Researcher: The target is the mono-oxygenase YdhR from Palleronia: MHALIRFDTTDADAFLDAYASASERRDQAGLTQLQLWREQGTSAVWGLYDVADREKVAEWLSSETGLRNTLSGTEAHYLGTV

The starting binder is an antibody Fv: VH: QVQLQESGPGLVKPSETLSLTCTVSGGVSIRSLFSVGWIRQPPGKGLEWIGSIFYSGITNYNPSLKSRVTISVDTSKNQFSLKMNSMTAADTAVYYCARAFYLIIHLEKPRISVELDYWGQGTLVTVSS VL: QSALTQPPSVSGAPGQRVAISCTGSSANIGAGQFVHWYQQLPRTAPKLLIYGNKNRPSGVPDRFSGSQSGTSASLVITGLQPEDEADYFCQSWDNSLRAIVFGTGTKVTVL

Co-folded model of the target and the binder:
Amino acid sequence: MHALIRFDTTDADAFLDAYASASERRDQAGLTQLQLWREQGTSAVWGLYDVADREKVAEWLSSETGLRNTLSGTEAHYLGTV
Amino acid sequence: QVQLQESGPGLVKPSETLSLTCTVSGGVSIRSLFSVGWIRQPPGKGLEWIGSIFYSGITNYNPSLKSRVTISVDTSKNQFSLKMNSMTAADTAVYYCARAFYLIIHLEKPRISVELDYWGQGTLVTVSS
Amino acid sequence: QSALTQPPSVSGAPGQRVAISCTGSSANIGAGQFVHWYQQLPRTAPKLLIYGNKNRPSGVPDRFSGSQSGTSASLVITGLQPEDEADYFCQSWDNSLRAIVFGTGTKVTVL
């Protein structure tokens, strides 16, 4: 199962630094990063992931303190291949 | 660090329109995605959410107030605005703006969270008789 | 009308444990929506105390803890201190209203 996650950052560079430091917590939540992109024209960052457990991902998104200081919000979509 | 400051008139006549501004400072870029919620508290009473606006201009309003409320953003000034029509004595309250952190997880039953993690000091608005 | 109900007041002596309930419904807490808690000291703005049911922001002492079960949530203060005397509000999202809802508020008194 795939997840497409938009991180609405207040500072994309600060977010990416904090994000790089959180790889173990992402692994524990069952996210495998497939792609990571910066949006042109905004400070948003997009990630595409392979997801093992939707509930662990939801908990990670709701609790990740290292990222929150660089975020105004997050929106996650779960996707299937057609 | 993010700072929010409410400003506007402290006194509004019945039936007139309240207009408040929330100015965001503390190093936030005008291109960053920043969301604000407006909350009010009548003296000695509880908190009531009025509505929220994302940096993009998308709004979400309390259904009980939606017909009277407009929330907007001016990205060039790092300012959010609240307008509330047809003010009455029941609208006398301290009005707060707060930074909104949101989470939207699209599941069969969507999980939606909005938390208010930095608050302005508030401004008292009195609706005179 | 509030979608989340709290007791109007609770009290305890310094060092004691107090608990504040937040009772919701299947439209909010019972639907799996997260609960947040705010502390409001006298004559000040509210401050985020607990988010995502149980998480403490930086600077919040570990004597504050949150939990959620079924349609309800709870804030527990252990080792009660005089500075904990404040109003406490829970908050969630309500699916039926499509809105943020706050609890009715609880005044904590330290005896």
């Amino acid at each position: 199962m795939h997840a497409l996650i938009r991180f609405d950052t207040t500072d994309a560079d600060a977010f990416l630094d904090a994000y790089a430091s959180a790889s173990e917590r992402r692994d524990q939540a069952g996210l495998t990063q497939l792609q990571l992109w910066r949006e042109q024209g905004t400070s948003a960052v997009w990630g595409l992931y392979d997801v093992a457990d939707r509930e662990k991902v939801a908990e990670w998104l709701s609790s990740e303190t290292g990222l929150r200081n660089t975020l105004s919000g997050t929106e996650a979509h779960y996707l299937g291949t057609v | 660090q993010v700072q929010l400051q409410e400003s506007g008139p402290g006194l509004v006549k019945p039936s007139e329109t309240l207009s408040l501004t929330c100015t965001v400072s503390g190093g936030v870029s005008i291109r960053s995605l920043f969301s604000v919620g407006w909350i009010r508290q009548p003296p000695g009473k509880g908190l009531e959410w009025i509505g929220s606006i994302f940096y993009s201009g998308i709004t979400n309003y309390n259904p009980s107030l939606k017909s009277r409320v407009t929330i907007s953003v001016d990205t060039s000034k790092n300012q959010f605005s609240l307008k509330m029509n047809s003010m009455t004595a029941a609208d006398t309250a301290v009005y707060y703006c707060a930074r909104a952190f949101y989470l939207i997880i699209h599941l069969e039953k969507p999980r939606i969270s909005v938390e208010l993690d930095y608050w302005g000091q508030g401004t008292l608005v009195t609706v005179s008789s | 009308q509030s979608a989340l109900t709290q007791p109007p007041s609770v009290s305890g002596a310094p060092g004691q444990r107090v608990a504040i309930s937040c009772t919701g419904s299947s439209a909010n807490i019972g639907a799996g929506q997260f609960v947040h808690w705010y502390q409001q000291l006298p004559r000040t703005a509210p401050k985020l105390l607990i988010y995502g049911n149980k998480n403490r922001p930086s600077g919040v002492p570990d004597r504050f803890s949150g939990s959620q079960s079924g349609t309800s949530a709870s804030l527990v203060i252990t080792g009660l201190q005089p500075e904990d005397e404040a109003d406490y509000f829970c908050q969630s999202w309500d699916n039926s209203l499509r809105a943020i809802v706050f609890g009715t508020g609880t005044k904590v008194t330290v005896l």

Where does it sit?

Modeller: All structures and binding effects here are computed, not measured. The heavy chain (HC) lays CDR-H3 along the target strand from Ser72 to Tyr78, while CDR-H1 lies near Asp8 and Ala44. The light chain (LC) meets a helical stretch around Ser62, and both chains reach Arg68. Numbering is sequential along each chain, and residues without an HC or LC label belong to the target.

Researcher: What does HC Ala100Ser + His106Lys + Glu115Asp do in CDR-H3?

Modeller: This mutant is a better predicted binder and becomes the incumbent. HC Ser100 only grazes Ser72, as alanine does. HC Lys106 lacks histidine's hydrogen bond to Glu75 but still rests against Glu75 and His77. HC Asp115 keeps the salt bridge to Arg68, and HC Asp117 now joins in, while the HC Glu108 bridge to Arg54 and the HC Ile105 contact with Leu61 disappear. The acid pair may help, but this mutant cannot separate the edits.

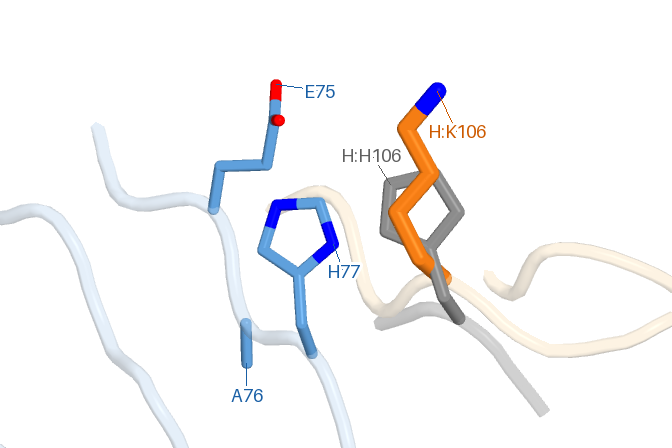
HC His106Lys beside Glu75, Ala76 and His77, with the old side chain gray, the new one orange and target residues blue. Here and below, any dashes link polar atoms that lie close in one sampled model; the discussion ignores those that don't recur across predictions.

Researcher: And HC Arg99Leu, at the base of that loop?

Modeller: It is predicted to be very harmful. Arginine hydrogen-bonds to the backbone of Leu71, whereas leucine is shorter, has no side-chain donor and makes no lasting contact. A new salt bridge from HC Lys106 to Glu75 does not compensate.

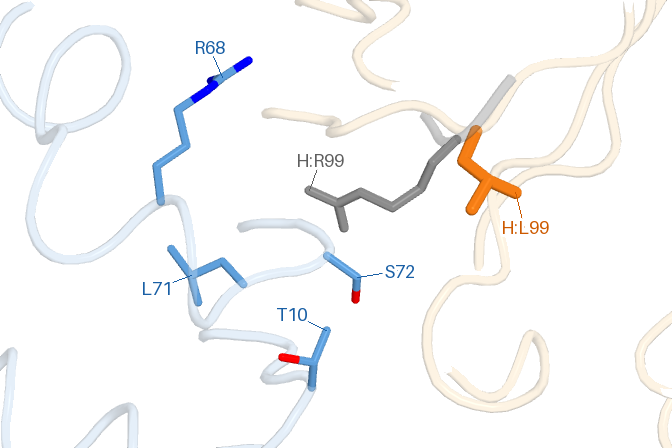
HC Arg99Leu with Thr10, Arg68, Leu71 and Ser72.

Researcher: What about HC Tyr102Asp, along the strand?

Modeller: The predicted effect is negative. Tyrosine hydrogen-bonds to Asp8 and lies against Asp8, Ser72 and Gly73. Aspartate retains only the backbone pairing with Ser72 and Thr74, and its charge probably sits poorly near Asp8. HC Arg99 also loses its bond to Leu71, though HC Ile105 regains Leu61.

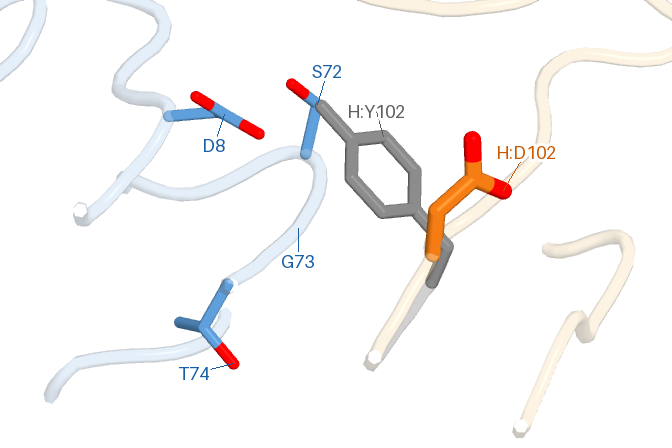
HC Tyr102Asp with Asp8, Ser72, Gly73 and Thr74.

Researcher: How does HC Phe101Trp + Tyr102Ser + Lys106Val fare?

Modeller: It is a poorer predicted binder. HC Trp101 covers Arg68, Leu71 and Ser72 as phenylalanine does, adding hydrogen bonds to the Arg68 and Leu71 backbone. HC Val106 keeps lysine's contacts. HC Ser102, however, is left with backbone pairing alone, and LC Asn55 loses a hydrogen bond to Ser62. The missing tyrosine is a plausible cause, given the aspartate result, but it is not isolated here.

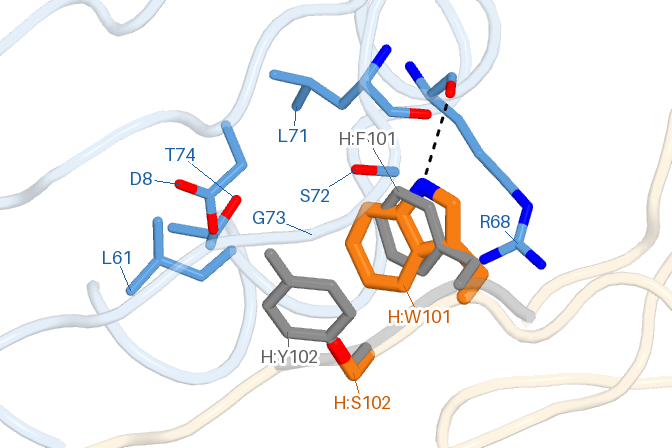
HC Phe101Trp + Tyr102Ser with target residues including Asp8, Arg68, Leu71 and Ser72.

Researcher: What happens with HC Arg99Tyr?

Modeller: That is computed to be unfavorable, though less so than leucine. Tyrosine merely brushes Thr10 and Ser72, and the bond to Leu71 is gone. Both replacements lose that bond, which suggests the position needs arginine's long, flexible donor.

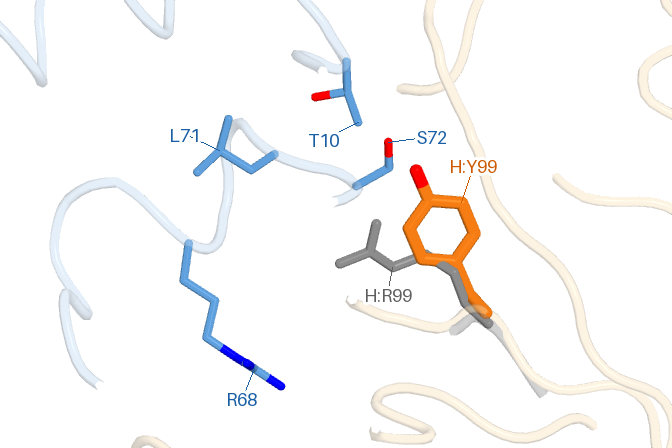
HC Arg99Tyr with Thr10, Arg68, Leu71 and Ser72.

Researcher: And HC Asp115Trp, facing Arg68?

Modeller: The predicted effect is strongly negative. Tryptophan lies against Arg68, but the salt bridge from this position is lost. Aromatic rings can pair well with arginine, yet here a ring seems a poor substitute for an opposite charge.

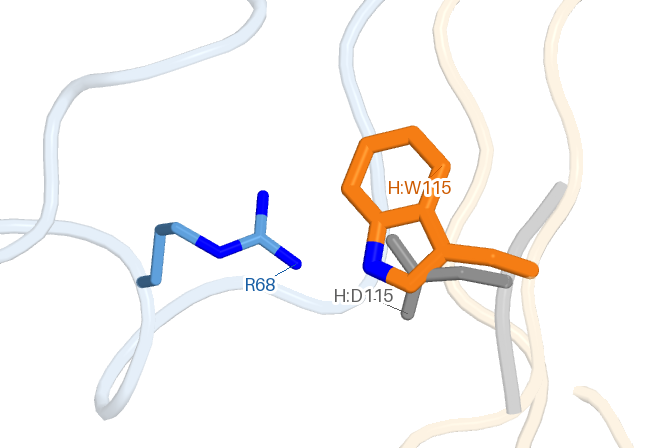
HC Asp115Trp with Arg68.

Researcher: What comes of HC Arg31Lys + HC Tyr102Ser + LC Tyr51Arg?

Modeller: The combination is a much poorer predicted binder. In CDR-H1, HC Lys31 skims Thr10, where arginine has no stable contact. HC Ser102 keeps only its backbone bond to Thr74. In the framework, LC Tyr51 rests on Arg68; its replacement reaches Glu64 and bonds to the Ser62 backbone, but puts positive charge beside Arg68. HC Arg99 gains a bond to the Arg68 backbone, and LC Asn55 loses its bond to Ser62. Repulsion and the lost HC Tyr102 ring could both contribute.

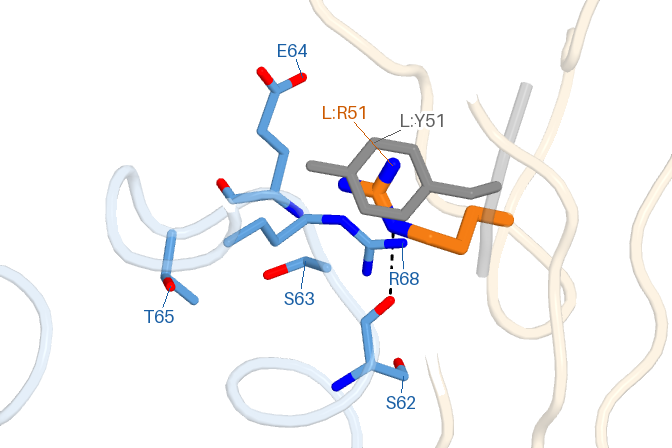
LC Tyr51Arg with Ser62, Ser63, Glu64, Thr65 and Arg68.

Researcher: What about HC Tyr118Arg, at the end of CDR-H3?

Modeller: It is predicted to be harmless, with no real gain either, so the incumbent stays. Tyrosine has only glancing contact with Asn69, and arginine settles on nothing. The position appears peripheral.

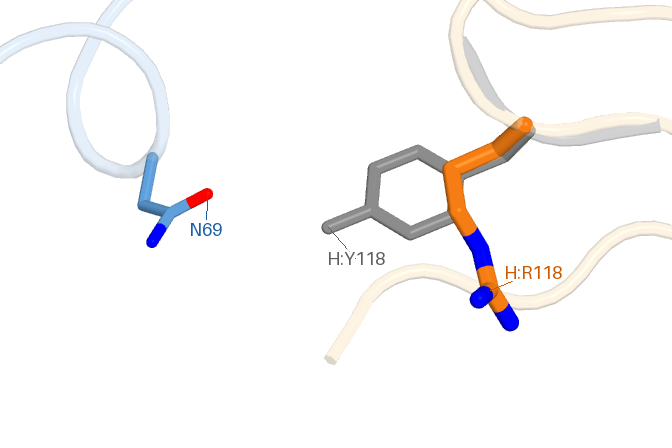
HC Tyr118Arg with Asn69.

Researcher: And HC Phe101Asp?

Modeller: This is computed to be highly unfavorable. Phenylalanine nestles against Arg68, Leu71 and Ser72. The mutant cannot be placed with confidence, so its contacts are unknown. Presumably the patch needs a broad nonpolar face, even with a positive target residue nearby.

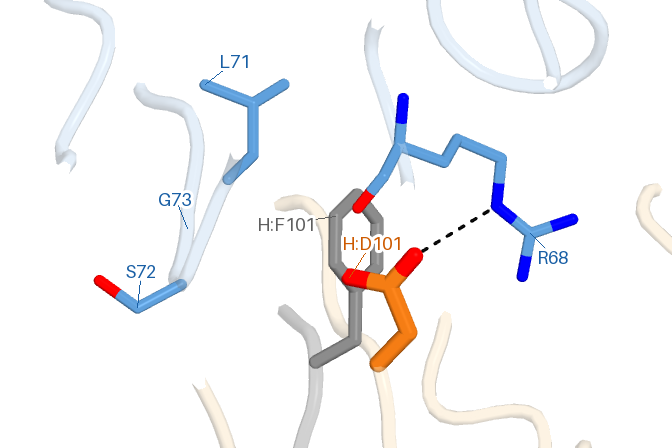
HC Phe101Asp with Arg68, Leu71, Ser72 and Gly73.

Researcher: How about LC Phe34Trp, in CDR-L1?

Modeller: The edit is predicted to be helpful and joins the incumbent. Both rings sit against Ser62, so the contacts do not explain the gain. The larger indole may simply cover the helix better.

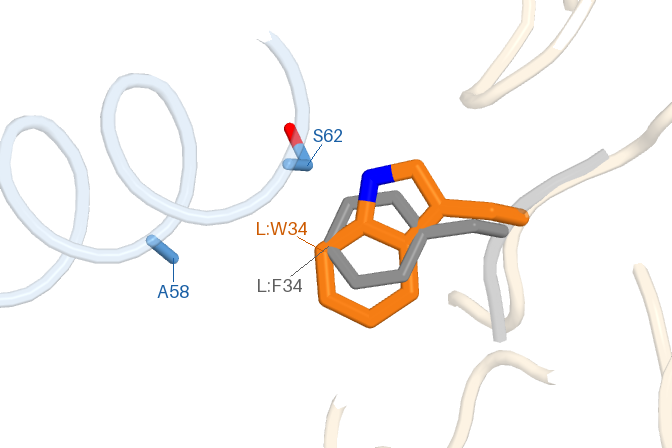
LC Phe34Trp with Ala58 and Ser62.

Researcher: What does HC Asp115Glu, restoring the starting residue, do?

Modeller: Its predicted effect is negative. Glutamate still forms a salt bridge with Arg68, but HC Asp117 no longer does. The shorter aspartate apparently lets both acids engage the same arginine. This isolates an edit from the opening mutant and suggests that it contributes to that gain.

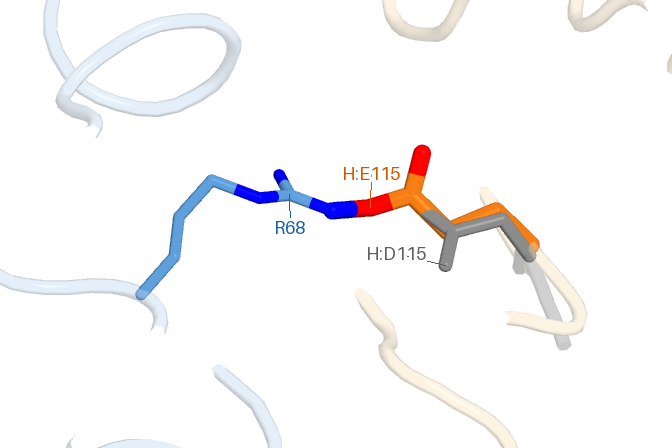
HC Asp115Glu with Arg68.

Researcher: And HC Arg31Tyr + HC Ile104His + LC Tyr51Arg?

Modeller: Together they are predicted to be very harmful. Where HC Arg31 now grazes Thr42 and Ser43, tyrosine lies against Gly41 and Thr42 and makes backbone hydrogen bonds with Ser43. HC His104 preserves isoleucine's contact with Glu75 and its backbone pairing with Thr74 and Ala76, and HC Lys106 gains a salt bridge to Glu75. LC Arg51 bonds to the Ser62 and Ser63 backbone but again brings like charge close to Arg68. That repulsion is a recurring suspect, though never tested alone.

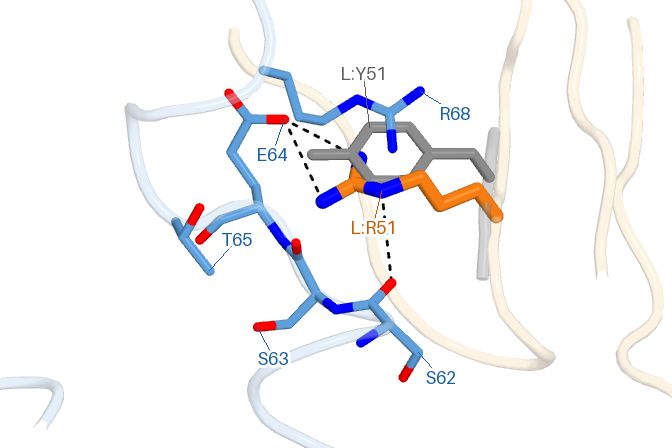
LC Tyr51Arg with Arg68 and the stretch from Ser62 to Thr65.

Researcher: What about HC Arg31Tyr by itself?

Modeller: The predicted effect is neutral, and the incumbent stands. Tyrosine makes the same new contacts with Gly41, Thr42 and Ser43, so a fuller set of contacts need not mean a better design. The preceding mutant's loss probably comes from one or both of its other edits.

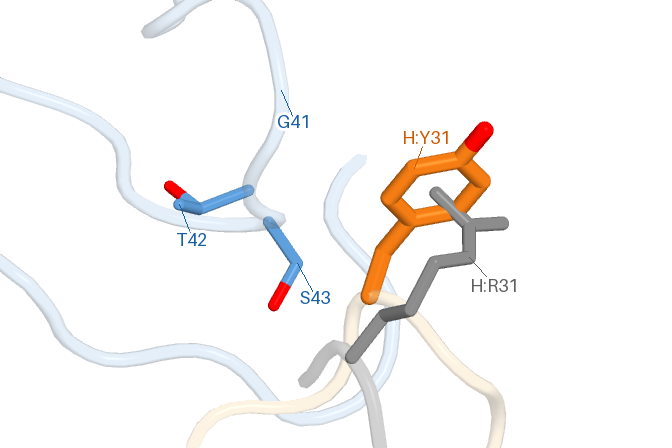
HC Arg31Tyr with Gly41, Thr42 and Ser43.

Researcher: How does HC Leu103Tyr + HC Asp117Ser + LC Trp34Thr turn out?

Modeller: It is computed to be strongly unfavorable. HC Leu103 fits against Leu61 and Ser62, while tyrosine keeps only Ser62. HC Ser117 gives up the salt bridge and hardly reaches Arg68. The small LC Thr34 loses tryptophan's hold on Ser62. Each edit removes something, so the blame cannot be divided.

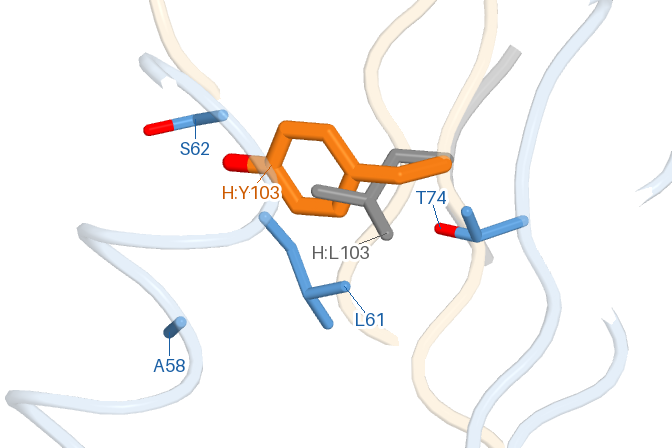
HC Leu103Tyr with Ala58, Leu61, Ser62 and Thr74.

Researcher: And HC Leu103Arg?

Modeller: That makes a far poorer predicted binder. Arginine hydrogen-bonds to the Leu61 and Ser62 backbone, but gives up the nonpolar contact with Leu61 and places its charge near Arg68. HC Ser32 also comes away from Thr10. Since tyrosine loses Leu61 too, a compact aliphatic side chain seems best suited here.

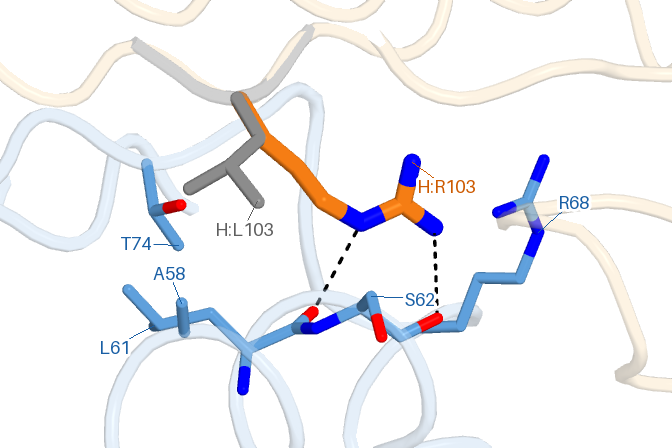
HC Leu103Arg with Ala58, Leu61, Ser62, Arg68 and Thr74.

Researcher: What does HC Leu33Phe do in CDR-H1?

Modeller: The predicted effect is positive, and the edit is kept. Phenylalanine retains leucine's contacts with Asp8 and Ala44 and the backbone hydrogen bond to Ser72, and it also reaches Thr42. The larger ring probably fills this spot more completely.

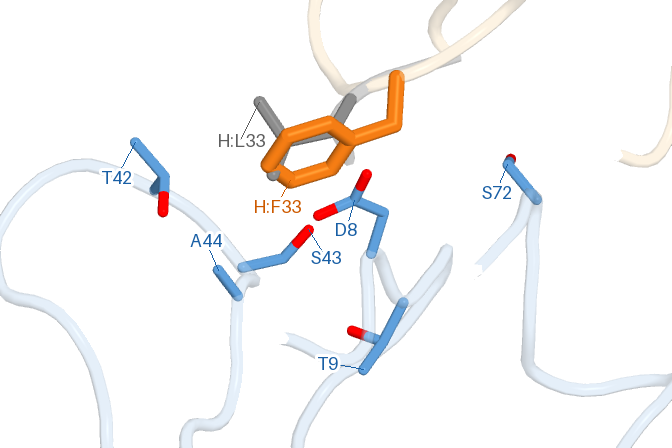
HC Leu33Phe with Asp8, Thr9, Thr42, Ser43, Ala44 and Ser72.

Researcher: Which design is best overall?

Modeller: The one carrying HC Leu33Phe + Ala100Ser + His106Lys + Glu115Asp with LC Phe34Trp. It is a far better predicted binder than the start, with a confidently modelled interface in which LC Trp34 also hydrogen-bonds to Ser62.

Its sequence is: VH: QVQLQESGPGLVKPSETLSLTCTVSGGVSIRSFFSVGWIRQPPGKGLEWIGSIFYSGITNYNPSLKSRVTISVDTSKNQFSLKMNSMTAADTAVYYCARSFYLIIKLEKPRISVDLDYWGQGTLVTVSS VL: QSALTQPPSVSGAPGQRVAISCTGSSANIGAGQWVHWYQQLPRTAPKLLIYGNKNRPSGVPDRFSGSQSGTSASLVITGLQPEDEADYFCQSWDNSLRAIVFGTGTKVTVL

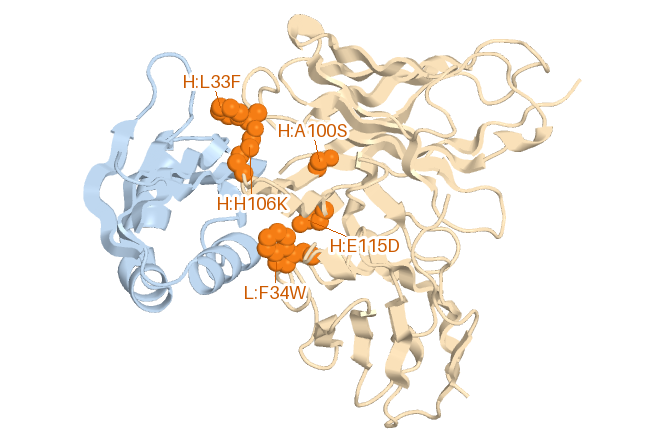
The whole final complex, with the target pale blue, the binder pale orange and side chains that differ from the start as orange spheres.

Researcher: So what does this target want from a binder?

Modeller: The predictions favor a CDR-H3 that pairs its backbone with Ser72, Thr74 and Ala76, with well-matched side chains around it. That means arginine at HC 99 to reach the Leu71 backbone, an aromatic ring at HC 101, tyrosine at HC 102 toward Asp8, and leucine at HC 103 against Leu61. Arg68 is best met by the short acids HC Asp115 and Asp117, with LC Tyr51 alongside. On the flanks, larger rings do well: phenylalanine at HC 33 and tryptophan at LC 34. Salt bridges from HC Arg111 to Glu55 and LC Lys54 to Glu59 persist but are untested, while HC 31 and 118 tolerate the edits tried alone.

The predictions argue against positive charge at HC 103 and probably LC 51, both close to Arg68, against a longer or uncharged side chain at HC 115, and against trading the rings at HC 101 and 102 for small polar residues.